Mutating a minibinder against (3R)-hydroxymyristoyl-ACP dehydratase

The target is (3R)-hydroxymyristoyl-ACP dehydratase from Cytophagales.

Target sequence: MKLVPIHKGEELFRYIPQRPPFVLVDVLYEKGALHVVSGFTINKDNPLLERGLLTEGGLVENIAQTAALFAGVRFADQGLAVPIGYIAGIKDLEIKQLPAAGTSIYTRTTLTHDLVNIQVVEGEVFDEQDQLIARCELRIFIKGDE

Starting minibinder sequence: GKDDEPSFFLFADVTPENPDGFPEDIRDKALSQDLSPEVKKAIRKLYKKQKKKVKEAIKNGESRIDAIKKRALHYMKDLFDLGIEYGVIEVKIV

Co-folded model of the target and the binder:
């Protein structure tokens, strides 16, 4: 991937509600009408590690926070408050390998359906060698103003 | 999605604005799903385990906010693992 950071580190906090140690995205690399690409370097202190590897739940959360980053950027670009979202469903979760602490992953989410309060996204996670290591479909419920 | 059903409600909105409620909110959202009594019992048991760990962490000198945030993350991991164990979340390892 040809990756040049748009935002990194604490700059992301205007776009997502998660805060340390709950943050599993640390770079925004790409943003488009229907997608974003995030980056994340897996630190040794990450609580979602098991035996030095980011777990299945950590990968799903990384995908979910990448989808949240997409939504947050859209709302912030419109001058609106960044919403809170929930994972409403996980489908077709496929994992080829769990990435090790000390390595970086790159995650693309692509919006496939935009249903007012529900976004359906396809998530793809890549390792430093650009190999696809995990994918799933997420249904993200976007909490409204009320 | 086609014949997709949400398989398990995972929580992606743990935020610092409401750290005192995070373990309860996560538990309650998981319990709101149409799950067997066995799975619901396990969800409650894991919650009690993490709540006990919060008390221990505070006693051992962690700040209350840090103790809660870290155990909320562990609880989310526990719930994901539980969902896989009981077949609520389907994972393909290739």
């Amino acid at each position: 991937m040809k990756l040049v950071p748009i935002h990194k580190g604490e700059e992301l906090f205007r776009y997502i509600p998660q805060r340390p140690p709950f943050v599993l995205v640390d770079v925004l690399y790409e943003k488009g009408a229907l997608h974003v690409v995030s980056g994340f370097t897996i630190n040794k202190d990450n609580p979602l590690l098991e035996r030095g590897l980011l777990t299945e739940g950590g990968l799903v959360e990384n995908i979910a926070q990448t989808a949240a980053l997409f939504a947050g950027v859209r709302f912030a670009d419109q001058g609106l408050a960044v919403p809170i979202g929930y994972i409403a469903g996980i489908k077709d979760l496929e994992i080829k390998q769990l990435p090790a602490a000390g390595t970086s992953i790159y995650t693309r989410t692509t919006l496939t359906h935009d249903l007012v309060n529900i976004q359906v996204v396809e998530g793809e996670v890549f390792d430093e060698q650009d190999q696809l290591i995990a994918r799933c479909e997420l249904r993200i419920f976007i909490k409204g103003d009320e | 999605g086609k014949d997709d059903e949400p398989s398990f409600f995972l929580f992606a909105d743990v935020t610092p604005e409401n750290p005192d409620g995070f373990p309860e909110d996560i538990r309650d959202k998981a319990l709101s799903q149409d799950l067997s009594p066995e799975v619901k019992k396990a969800i409650r048991k894991l919650y009690k385990k993490q709540k006990k760990k919060v008390k221990e962490a505070i006693k051992n000198g962690e700040s209350r906010i840090d103790a809660i945030k870290k155990r909320a993350l562990h609880y989310m991991k526990d719930l994901f693992d539980l969902g896989i164990e009981y077949g609520v979340i389907e994972v393909k390892i290739v």

Every structure and binding outcome here is a computational prediction, and none has been measured.

Q: Judge the L73Y variant: does predicted binding to the target drop?

A: No, it holds steady, and the starting design remains the incumbent. Position 73 lies in the binder's third helix, where the mutation exchanges a branched hydrocarbon for a larger aromatic ring with a hydroxyl. Neither version settles reliably on the target, so we cannot say what either side chain touches.

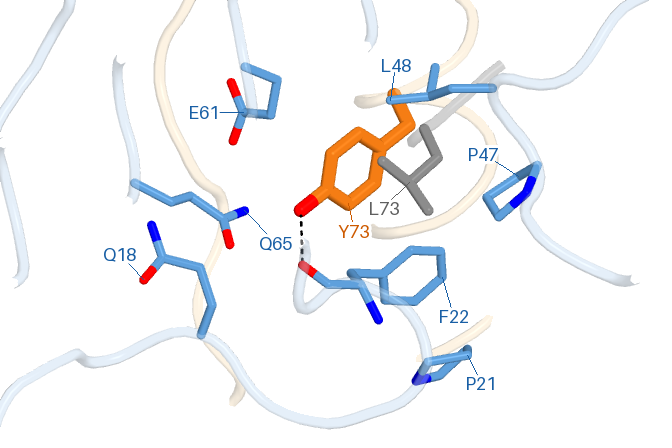
L73Y near target Q18, P21, F22, P47, L48, E61 and Q65, with the old side chain gray, the new one orange and target residues blue. In every panel, a dashed line is a polar contact in that particular model; only those that persist from model to model count as bonds in the text.

Q: Does S7A with F80T bring about stronger predicted binding than the incumbent's?

A: No, predicted binding weakens, and both mutations are dropped. S7A removes a hydroxyl from a binder loop, while F80T replaces a large aromatic group in the third helix with a small polar one. Losing hydrophobic surface could be costly, but the placement remains uncertain and the two effects cannot be separated.

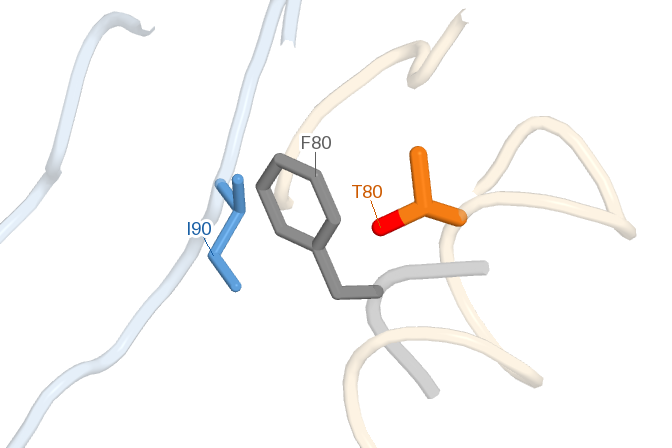
F80T beside target I90, with the old binder laid onto the new pose.

Q: Could K92Y with V94D give the binder a tighter hold on the target?

A: No, the predicted hold is looser, and the incumbent stays. Both positions sit in the loop at the binder's C-terminus, which loses a positive charge at 92 and gains a negative one in place of the hydrophobic valine. With no trustworthy binding geometry before or after, contacts offer no explanation.

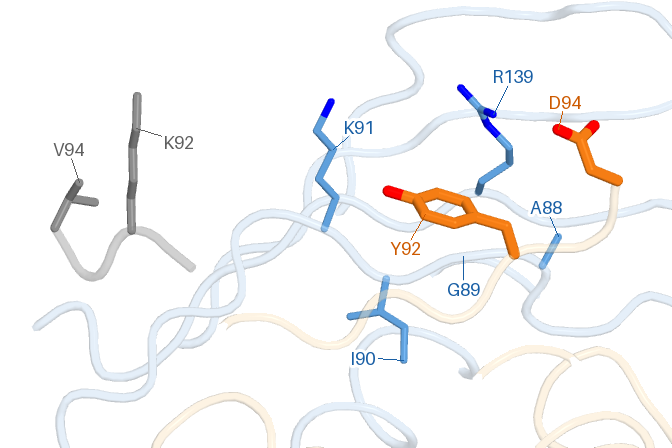
K92Y and V94D with target A88, G89, I90, K91 and R139, the old binder overlaid on the new pose.

Q: Judge the T15A variant: does modelled binding fall?

A: No, it stays about level, and the mutation is not kept. Alanine strips this binder loop position of a hydroxyl and a methyl group. The binder still has no well-defined place on the target, and trimming the threonine makes no evident difference.

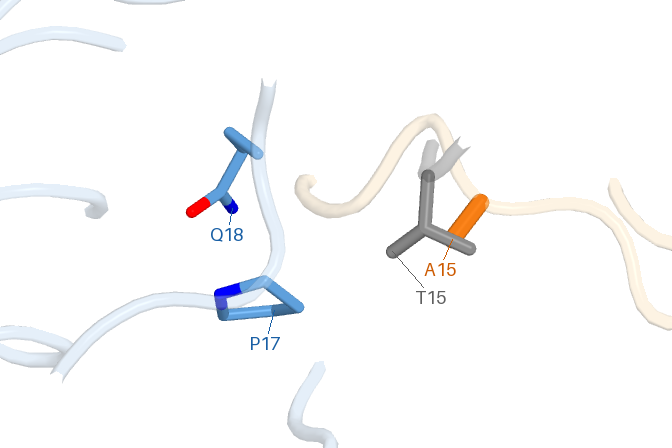
T15A alongside target P17 and Q18.

Q: Does P16S with F80L produce stronger computed binding than the incumbent's?

A: No, computed binding weakens, so we keep neither. Serine frees a binder loop from the backbone restraint of proline, and leucine keeps helix position 80 hydrophobic while removing its ring. This is another setback involving binder F80, but the accompanying mutation and the unresolved pose prevent us from blaming it.

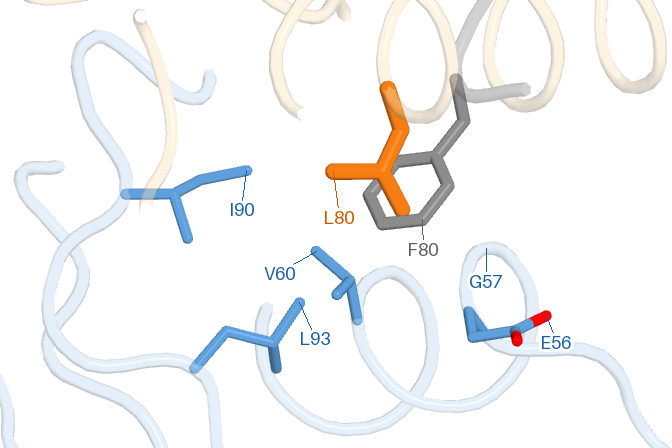
F80L among target E56, G57, V60, I90 and L93.

Q: Could D4N tighten the binder's hold on the target?

A: No, the predicted hold stays similar, and the incumbent is unchanged. Asparagine is nearly the same shape as aspartate, so the mutation mainly removes a negative charge from the binder's N-terminal loop. That is not enough to give the complex a dependable arrangement.

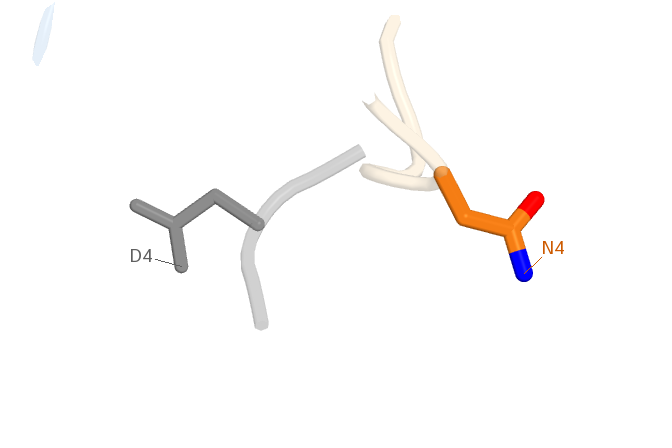
D4N with the old binder laid onto the new pose and no target residue near enough to draw.

Q: Judge the D4T variant: does expected binding decline?

A: No, it holds steady, and this mutation is also left behind. Threonine removes the same charge and adds a branch close to the backbone, again without a reliable pose. Since two different neutral residues behave like aspartate, binder position 4 seems to matter little in this design.

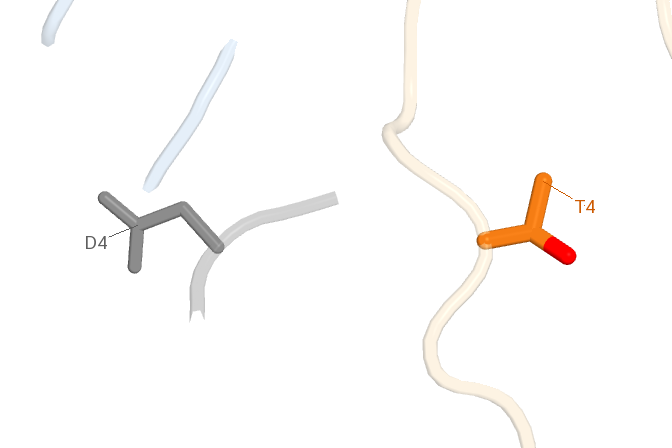
D4T, the old binder superimposed on the new pose, with no target residue in drawing range.

Q: Does K92I lead to stronger predicted binding than the incumbent's?

A: No, predicted binding weakens, and lysine stays. This time the change at position 92 of the binder's C-terminal loop comes alone, so we can assign the loss to it. Both isoleucine and the earlier tyrosine remove a flexible, positively charged side chain, which suggests lysine is useful here. The uncertain docking cannot tell us why.

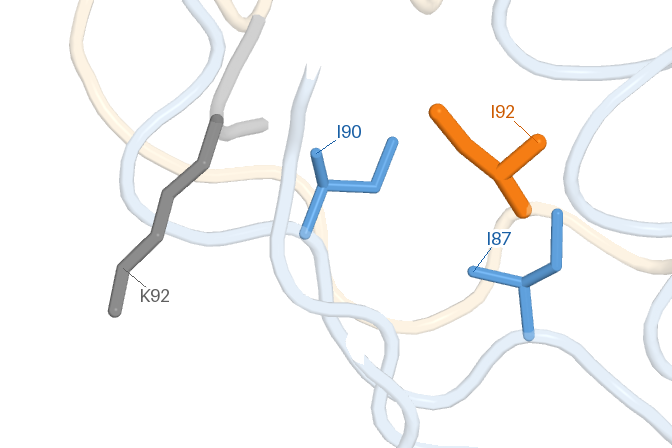
K92I near target I87 and I90, with the old binder laid onto the new pose.

Q: Could D13E with F80Q give the binder a firmer grip?

A: No, the modelled grip is looser, and the pair is discarded. D13E lengthens an acidic side chain in a binder loop, and F80Q puts a polar amide into the third helix. No credible pose emerges. All three variants that replace binder F80 have now fared worse, which is suggestive, although each also carries a second mutation.

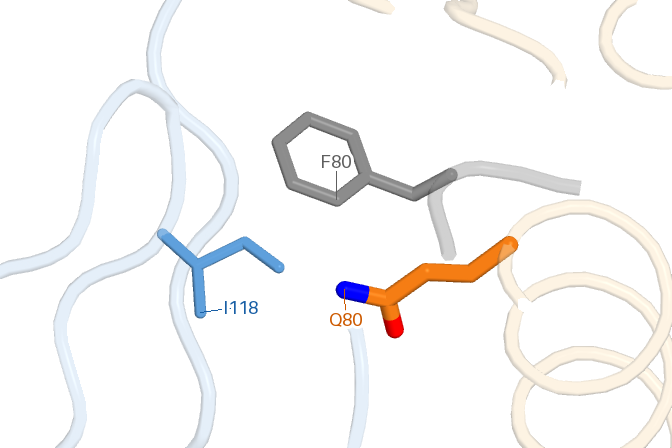
F80Q near target I118, the old binder overlaid on the new pose.

Q: Judge the D13N variant: does predicted binding to the target drop?

A: No, it climbs, and this variant becomes the incumbent. Where the aspartate version had no reliable placement, we now have an interface to read. Binder N13 lies against target Q18 and G85, forming hydrogen bonds with Q18 and with the backbone of G85.

Why might so small a change matter? Aspartate's charged side chain can only accept hydrogen bonds and is costly to take out of water. Asparagine is neutral and can both donate and accept, which plausibly suits a spot so close to the target's backbone. The earlier glutamate kept the charge, so it offered neither advantage.

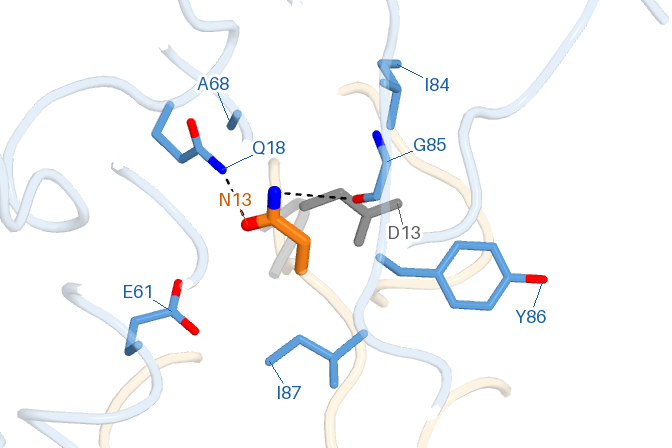
D13N with target Q18, E61, A68, I84, G85, Y86 and I87.

Q: Does I93Y bring about stronger computed binding than that of the new incumbent?

A: Yes, computed binding is far stronger, and I93Y is carried forward with D13N. In the binder's C-terminal loop, isoleucine only grazed target I95. Tyrosine rests against both I95 in a target strand and E56 in a target helix, and it forms a hydrogen bond to E56.

The likely reason is that tyrosine serves two kinds of neighbor: its ring covers hydrophobic surface, while its hydroxyl can reach a carboxylate. Binder D81 also comes close to target E56, an unfavorable pairing of negative charges, but the gain evidently outweighs it.

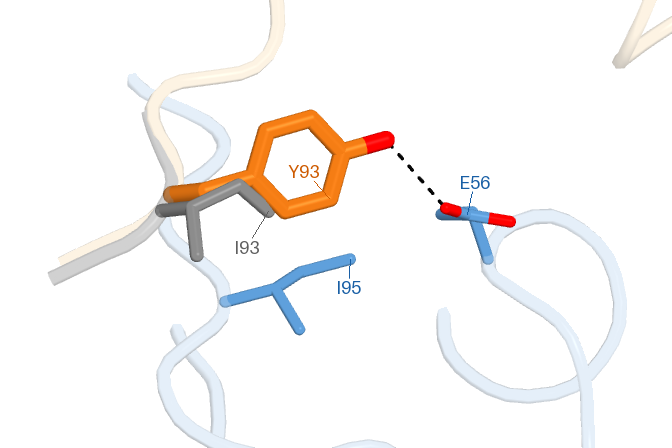
I93Y with target E56 and I95.

Q: Could D4N, on this incumbent, give the binder a tighter hold?

A: No, the expected hold stays similar, and aspartate remains. With a defined pose, we can now see that neither residue at this N-terminal loop position keeps a lasting contact with the target. That fits the earlier indifference to asparagine and threonine.

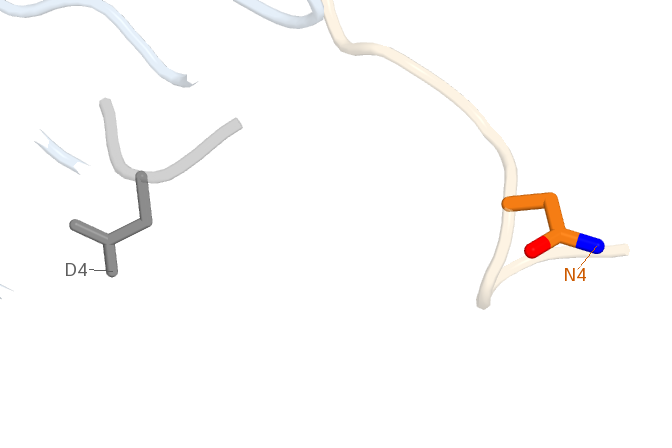
D4N in the design carrying N13 and Y93, the old binder laid onto the new pose, with no target residue close enough to show.

Q: Judge the S7Q variant: does modelled binding drop?

A: No, it holds steady, and the mutation is not adopted. Serine in this binder loop makes no persistent contact, while the longer glutamine just brushes target A88, G89 and I90. Reaching the target's strand is apparently not enough when the side chain neither nestles against it nor forms a hydrogen bond.

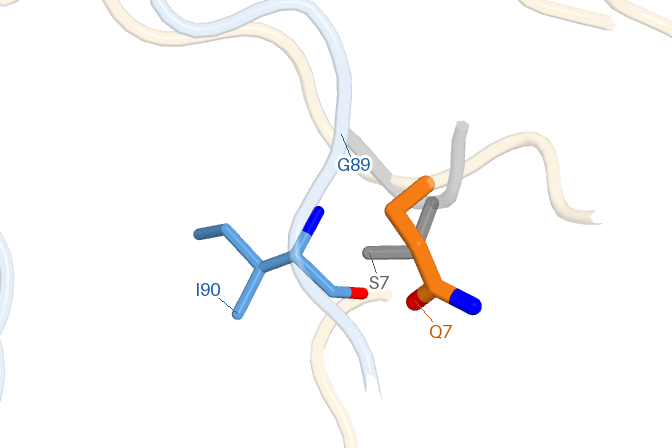
S7Q beside target G89 and I90.

Q: Does D3S yield stronger predicted binding than the incumbent's?

A: No; predicted binding roughly matches the incumbent's, so nothing changes. Neither aspartate nor the smaller, neutral serine engages the target consistently. As at neighboring position 4, removing a charge from the binder's N-terminal loop seems to achieve little.

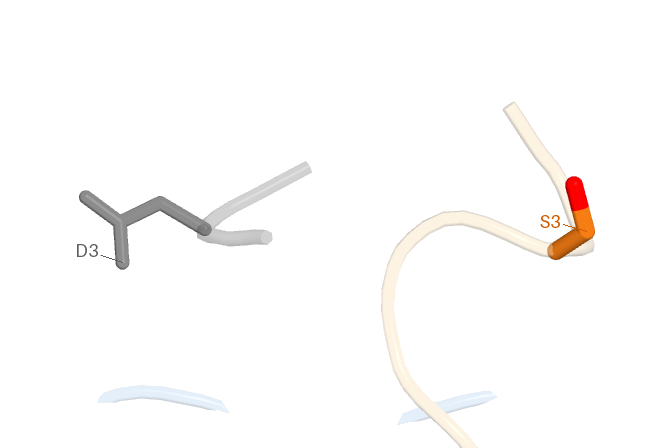
D3S with the old binder overlaid on the new pose and no target residue within drawing distance.

Q: Could E5V with A12L give the binder a tighter hold on the target?

A: Yes, the predicted hold is tighter, and both mutations join the incumbent. Both lie in binder loop positions. E5 had no stable contact, whereas V5 lightly meets target A88, G89 and I90. A12 skimmed target Y86, whereas L12 skims Q18, F22 and E61. The binder also shifts on the target, and its H74 loses contact with target P47.

These faint new contacts do not explain the gain well. Extra hydrophobic surface, the loss of a charge or a better overall seating could each contribute, and we cannot credit either mutation alone.

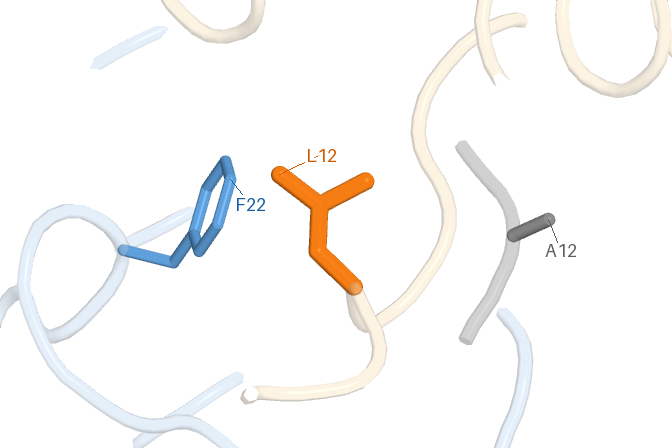
A12L near target F22, with the old binder laid onto the new pose.

Q: Judge the F11K and I84N variant: does computed binding fall?

A: Yes, it falls steeply, and the incumbent stands. Binder F11, in a loop, had been seated against target Q18, A64, A68 and G85. Binder I84, in the third helix, had leaned on target E56. Neither lysine nor asparagine maintains a contact, and the pose moves.

Small alanine and glycine residues leave room for a broad ring, and a charged lysine is probably a poor substitute on that largely nonpolar surface. Isoleucine can cover the hydrocarbon portion of a glutamate in a way asparagine may not. Two separate contact sites disappear together, so the share of each in the loss is unknown.

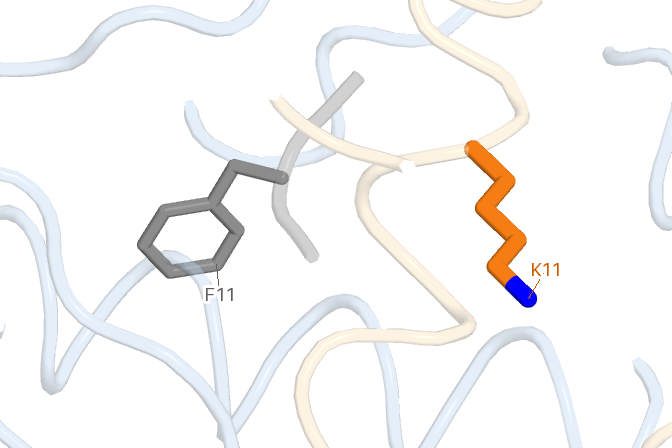
F11K, the old binder superimposed on the new pose, with no target residue near enough to draw.

Q: Does T15N with E90R bring about stronger predicted binding than the incumbent's?

A: No, predicted binding weakens, and both loop mutations are set aside. Binder position 15 has no regular contact as either threonine or asparagine. Position 90 reverses its charge but only grazes target L93 either way. Elsewhere, binder L73 gains contact with target P21, and binder H74 regains P47. The contacts do not account for this decline, and they remind us that touching more of the target need not improve a design.

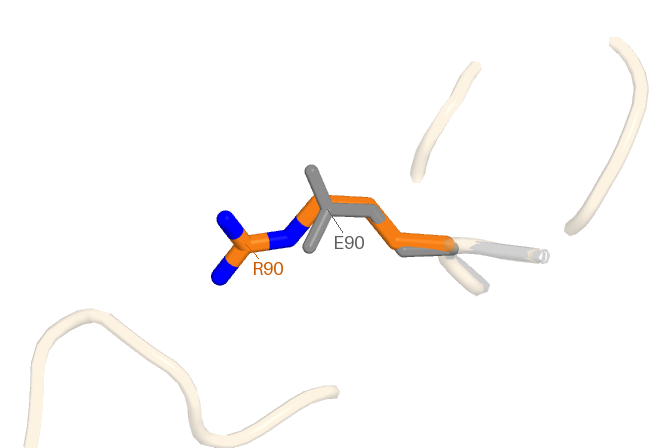
E90R, with no target residue close enough to be shown.

Q: Could N13V with K29L strengthen the binder's hold?

A: No, the modelled hold is looser, and neither is retained. In the incumbent's shifted pose, binder N13 no longer shows its earlier hydrogen bonds and only brushes target P17, F22 and I84. Valine makes similarly faint contact with target Q18, I84 and G85. In the binder's first helix, K29 just reaches target Y86, and leucine loses even that.

Both mutations replace a polar side chain with a hydrophobic one and gain no firm contact in return. That may be the cost, but such light contacts cannot settle the cause or tell us which mutation is responsible.

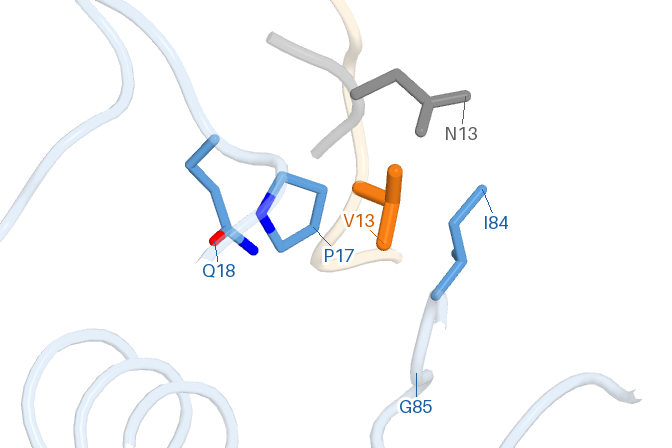
N13V with target P17, Q18, I84 and G85.

The best design overall carries E5V, A12L, D13N and I93Y. It is predicted to bind far better than the starting design, with a confidently modelled interface.

Final sequence: GKDDVPSFFLFLNVTPENPDGFPEDIRDKALSQDLSPEVKKAIRKLYKKQKKKVKEAIKNGESRIDAIKKRALHYMKDLFDLGIEYGVIEVKYV

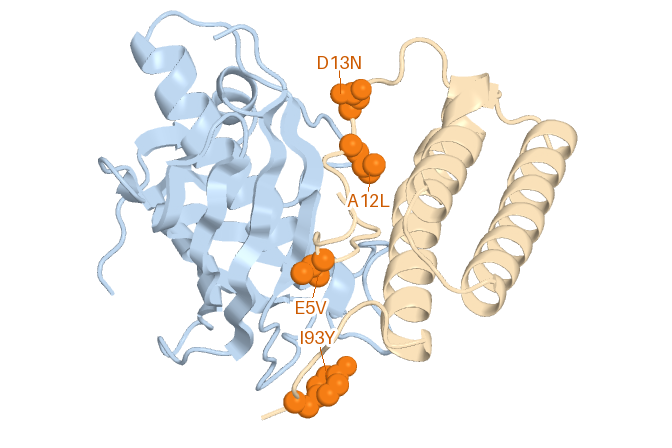
The whole final complex, with the target pale blue, the binder pale orange and the side chains that differ from the start as orange spheres.

So what does this target want from a binder? The predictions favor hydrophobic side chains at several sites. In the binder's early loop, F11 covers target Q18, A64, A68 and G85, while F9 meets E61 and L10 meets Y86. In the third helix, F80 lies across target E56, G57, V60, I90 and L93, and I84 leans on E56. Binder K69, A72 and L73 gather around target F22, with L73 also reaching P47 and L48. Several of these positions were never varied, so their importance is inferred from the model.

The predictions also favor well-placed polar groups. The clearest case is tyrosine at binder position 93, with its ring against target I95 and a hydrogen bond to E56. Next to it, binder V91 rests on target L93 and I95. Binder K92 and V94 form backbone hydrogen bonds with the target's L93 to I95 stretch, while lying against E94 and K96 respectively. Positively charged binder K77 forms a salt bridge with target E50. At binder position 13, neutral asparagine is preferred to aspartate, although its contacts change with the pose. V5 and L12 are supported only as a pair.

The predictions argue against making binder F11 and I84 polar together and against isoleucine in place of K92, and they give reason for caution about replacing F80. Removing the charge at binder position 3 or 4 offers little. Binder D81 remains near the negatively charged target E50 and E56, so more acid there looks unwise, though no variant tests that idea.